The target is a YozE SAM-like domain-containing protein from a marine sediment metagenome.

Target sequence: MRTKYTEDFEMFWKNWPGRYNPDGPARKVGKRDAFEIWKTMDDEDRQDAISVLERVSYIGTKYLPDAHRWLKRRMWEDCLKT

Starting nanobody, numbered sequentially along the chain: QVQLQESGGGLVMTGGSLRLSCAVSGRPILGWTIAWFRQAPGKEREFVSGMIILTKSTYSADSVKDRFTISRDKTKNTVYLQMNSLKPEDTAVYYCAAKPLKSRTVSTKPEDYDYWGQGTQVTVSS

Every structure and binding effect here comes from computation, not from measurement.

We begin with two edits to the nanobody, Pro28Leu in CDR1 and Arg104Tyr in CDR3, and predicted binding is much stronger. Leu28 keeps the backbone hydrogen bond to target Ser51 and trades contact with target Leu80 for Arg55. Arg104 sat near the target's Lys14, positive beside positive. Tyrosine removes that pairing, keeps the backbone bond to target Glu7, and lies against Glu7 as well as Met11. Binder Thr55 also reaches Met11 now. Relief of repulsion plausibly helps, but we cannot separate the edits. Both carry forward into the reference, our best design so far.

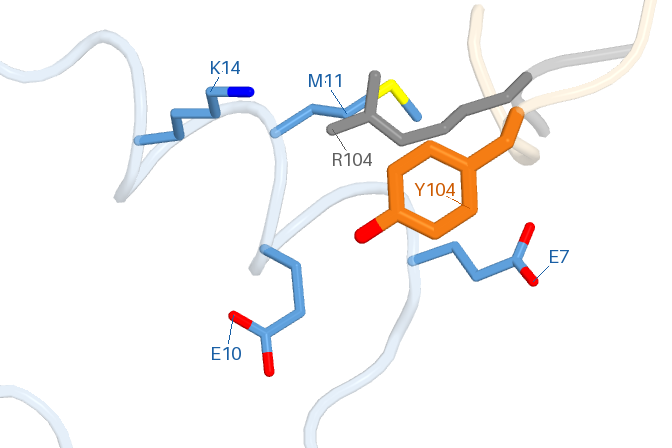
Arg104Tyr beside target Glu7, Met11 and Lys14, with the old side chain gray, the new one orange and target residues blue. Throughout, dashed lines are the polar contacts of just the one model drawn; a bond that most other predictions lack is treated as absent in the text.

Now take Gly31Phe in CDR1 with Leu54Tyr in CDR2. Predicted binding is far weaker. In the reference, the backbone of Gly31 bonds to target Ser51, and Leu54 rests among target Met11, Asn15 and Ile50. The variant cannot be placed reliably, so crowding by the two rings is only an inference.

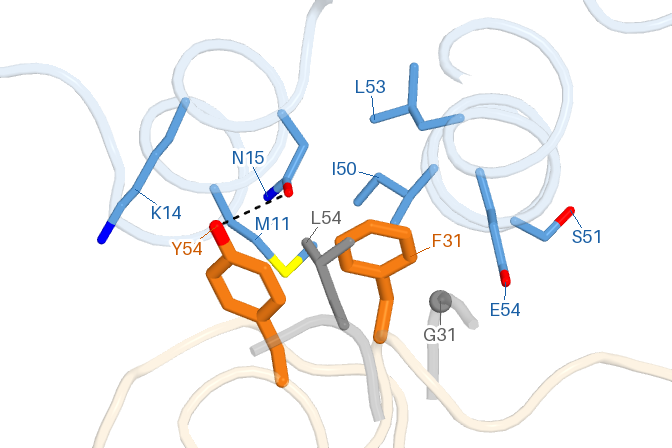
Leu54Tyr and Gly31Phe with target Met11, Asn15, Ile50 and Ser51.

Pairing Leu28Thr with Tyr104Trp makes predicted binding much weaker. These edits replace the leucine against target Ser51 and Arg55 with something smaller and more polar, and enlarge the ring against target Glu7 and Met11. No trustworthy arrangement emerges to show which matters.

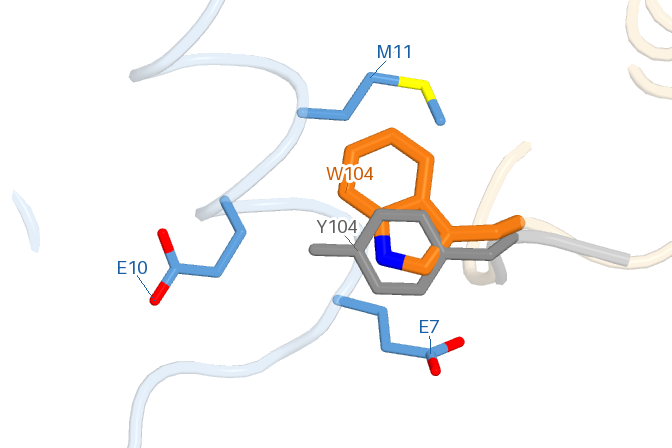
Tyr104Trp near target Glu7, Glu10 and Met11.

With Ser103Asp and Tyr104Val, both in CDR3, predicted binding is far weaker. Ser103 grazed target Glu7 and Met11, and aspartate grazes only Glu7. Valine keeps tyrosine's partners, while binder Thr55 loses Met11 and binder Gly31 gains a backbone bond to target Gln47. An acid beside Glu7 may be repelled, and valine may cover less surface than the ring.

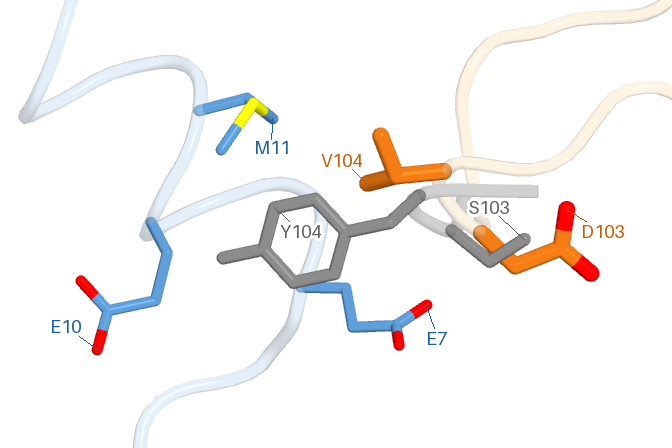
Tyr104Val and Ser103Asp with target Glu7, Glu10 and Met11.

The next variant combines Gly31His with Pro100Leu in CDR3, and its predicted binding is much weaker. Glycine supplied the backbone bond to target Ser51, and proline leaned on target Gln47. The new contacts are uncertain, though histidine may need room that glycine did not.

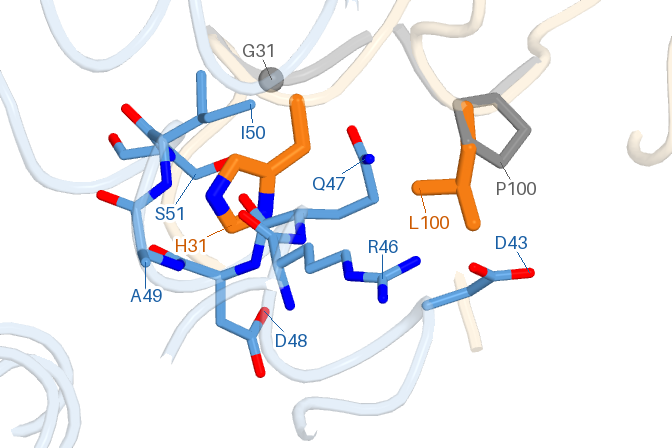
Gly31His and Pro100Leu, overlaid on the reference pose, with target Asp43, Gln47 and Ser51.

What about Gly31Thr with Leu101Arg in CDR3? Predicted binding weakens sharply. Leu101 touched target Met11 and Ile50, with a backbone bond to Gln47. Arginine would bring a charge to that greasy patch, and threonine would add bulk near target Ser51, but we have no dependable structure to check either idea.

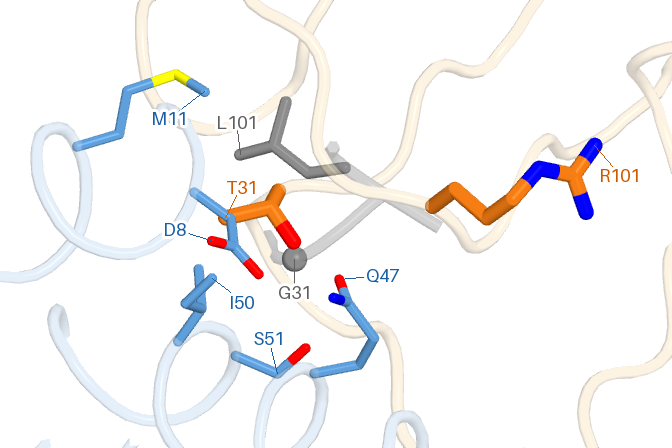
Gly31Thr and Leu101Arg, overlaid on the reference pose, with target Met11, Gln47, Ile50 and Ser51.

Leu54Pro together with Leu101Phe gives much weaker predicted binding. Both leucines met target Met11 and Ile50, and where their replacements sit is unresolved. Proline restricts the backbone and phenylalanine is broad and flat, so being nonpolar may not be enough here.

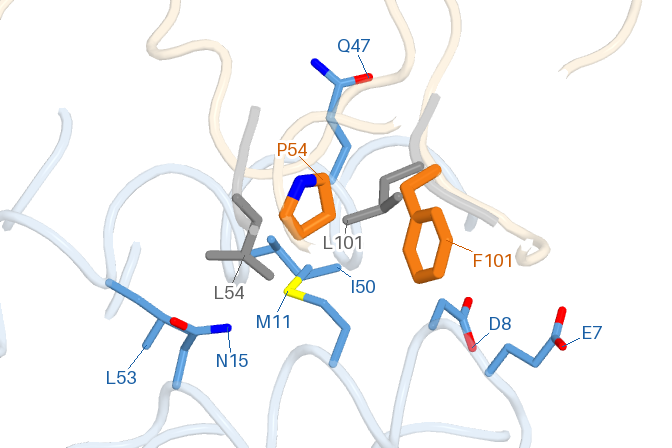
Leu101Phe and Leu54Pro with target Met11, Asn15, Gln47 and Ile50.

Now take Pro100Tyr alone. Predicted binding is stronger. Proline reached only target Gln47, whereas tyrosine spreads across Asp43, Glu44 and Gln47. Hydrogen bonds to Gln47 rearrange too: binder Arg27 and the Leu28 backbone gain them, and the Leu101 backbone lets go. A broad ring with a polar tip seems to suit this polar stretch of helix. This variant becomes the reference.

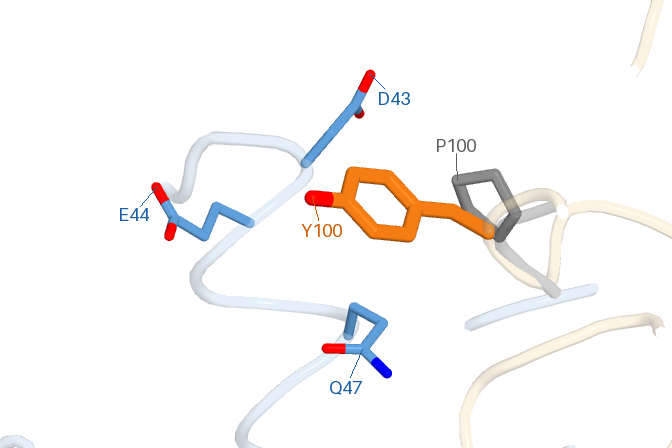
Pro100Tyr with target Asp43, Glu44 and Gln47.

In CDR1, Ile29Gln with Gly31Val leaves predicted binding far weaker. Ile29 only brushed target Ser51, while Gly31 bonded to it, and the variant has no reliable placement. Every replacement of Gly31 has gone this way, which suggests tight space or a backbone shape that needs glycine. Each, however, came with a second edit.

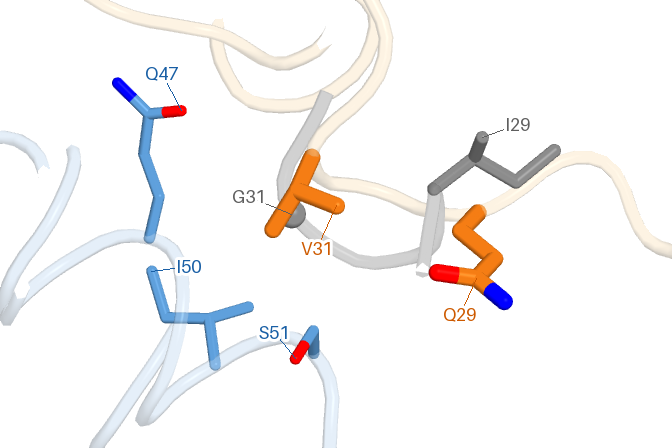
Gly31Val and Ile29Gln with target Gln47, Ile50 and Ser51.

When Leu54Tyr is paired with Tyr104Asn, predicted binding is much weaker. Both original side chains lay against target Met11. A ring at 54 might crowd that site, and a small polar asparagine at 104 might cover it poorly, but the modelled complex is too uncertain to say.

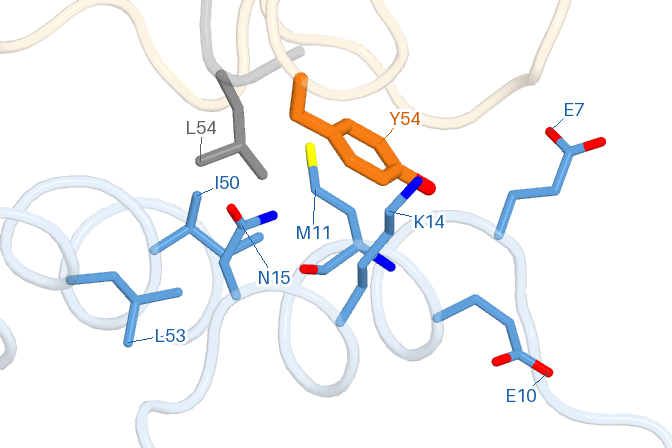
Leu54Tyr with target Met11, Asn15 and Ile50.

Trp32Arg, a single edit in CDR1, weakens predicted binding greatly. Arginine touches target Gln47 just as tryptophan did, and binder Arg27 loses its hydrogen bond to that residue. So small a change in contacts does not explain so large a drop.

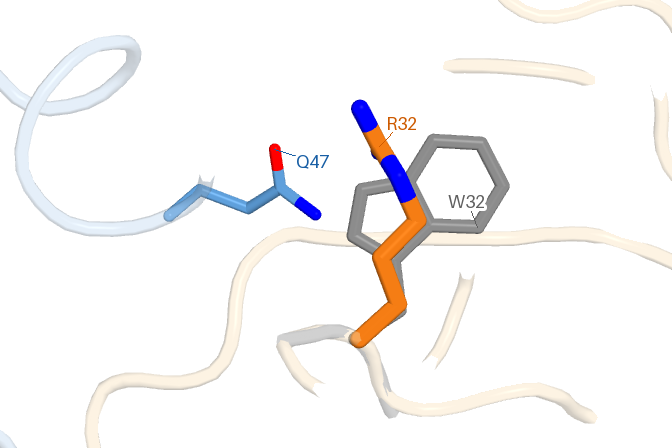
Trp32Arg beside target Gln47.

For Leu30Trp, in the same loop, predicted binding comes out far weaker. Tryptophan keeps leucine's neighbours, target Ser51, Leu53 and Glu54, and binder Leu28 picks up target Val52. Over in CDR2, though, Leu54 loses target Ile50 and Thr55 loses target Met11. The larger ring may be levering that loop away from the hydrophobic patch.

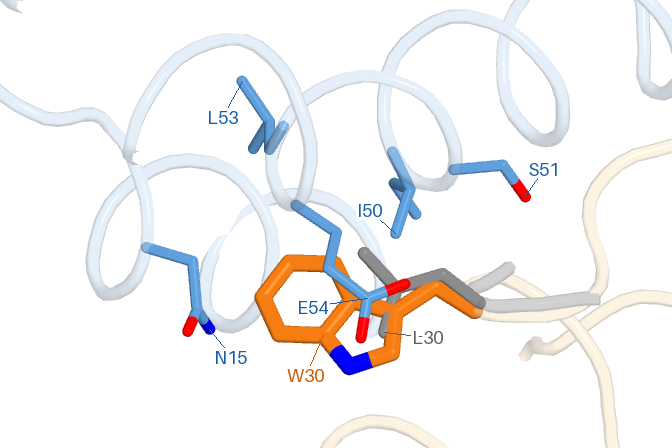
Leu30Trp with target Ile50, Ser51, Leu53 and Glu54.

Back in CDR3, Ser103Tyr leaves predicted binding essentially unchanged. Where serine skimmed target Glu7 and Met11, tyrosine settles against Glu7, and the backbones of binder Lys102 and target Asp8 form a hydrogen bond. Extra contacts need not add up to a gain, and the reference keeps its serine.

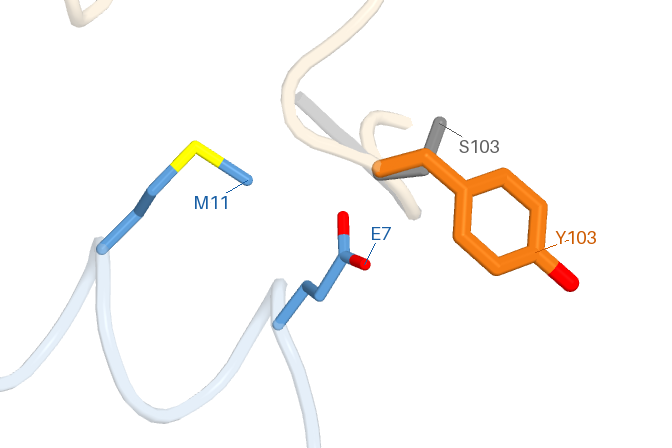
Ser103Tyr with target Glu7 and Met11.

With Tyr100Thr, predicted binding is weaker. Tyrosine covered target Asp43, Glu44 and Gln47, but threonine hardly reaches Gln47. Binder Arg27 and Leu28 lose their hydrogen bonds to Gln47, and Leu28 also loses its bond to target Ser51. Binder Lys102 now touches target Asp8 but comes close to the target's positive Arg46. As with proline, the smaller side chain appears to lack the reach this site rewards.

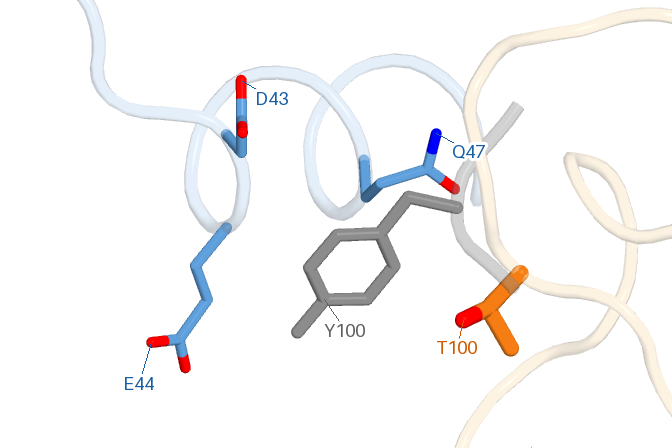
Tyr100Thr with target Asp43, Glu44 and Gln47.

What about Trp32Arg with Tyr100Pro? Predicted binding is much weaker. The variant gives up both tryptophan's ring at target Gln47 and tyrosine's across Asp43, Glu44 and Gln47. Its own contacts cannot be read with confidence, but the result agrees with the single edits at each position.

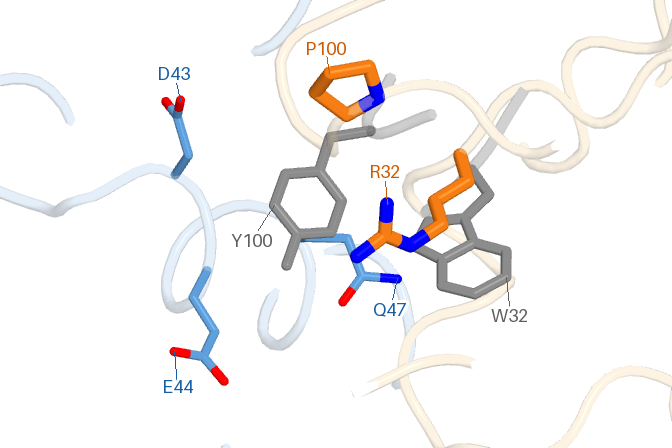
Tyr100Pro and Trp32Arg, overlaid on the reference pose, with target Asp43, Glu44 and Gln47.

Trp32Met together with Thr55Ile in CDR2 gives stronger predicted binding. Methionine takes over tryptophan's contact with target Gln47, and isoleucine takes over threonine's with target Met11. Meanwhile, binder Arg27 loses its hydrogen bond to Gln47, and binder Leu28 and Gly31 lose their backbone bonds to target Ser51. A fully nonpolar partner for Met11 may outweigh those losses, although neither edit is tested alone. Both carry forward.

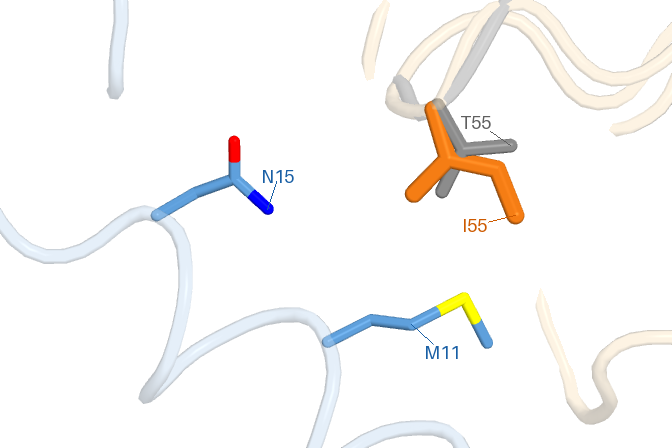
Thr55Ile with target Met11 and Asn15.

That variant is the best overall. It carries Pro28Leu, Trp32Met, Thr55Ile, Pro100Tyr and Arg104Tyr, its interface is modelled with confidence, and its predicted binding is much stronger than the starting nanobody's.

Final sequence: QVQLQESGGGLVMTGGSLRLSCAVSGRLILGMTIAWFRQAPGKEREFVSGMIILIKSTYSADSVKDRFTISRDKTKNTVYLQMNSLKPEDTAVYYCAAKYLKSYTVSTKPEDYDYWGQGTQVTVSS

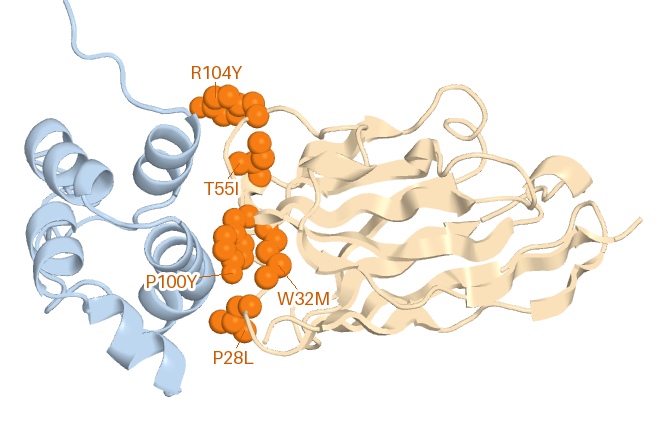
The whole final complex, with the target pale blue, the binder pale orange and side chains that differ from the start as orange spheres.

So what does this target want? Around its Met11, the predictions favor nonpolar and aromatic side chains, supplied by binder Leu54, Ile55, Leu101 and Tyr104. Across its Asp43, Glu44 and Gln47 they favor tyrosine at binder position 100, the one gain traced to a single edit, and beside Gln47 they accept methionine or tryptophan at 32. Binder Leu28 and Leu30 cover target Ser51, while binder Arg27, Arg72 and Lys102 form salt bridges with target Asp48, Glu54 and Asp43, respectively.

The predictions argue against tryptophan at binder position 30, arginine at 32 and a small residue at 100. On the less certain evidence of paired edits, they also favor keeping glycine at 31, leucine at 54 and 101, and tyrosine at 104, and avoiding like charges beside the target's Glu7 and Lys14.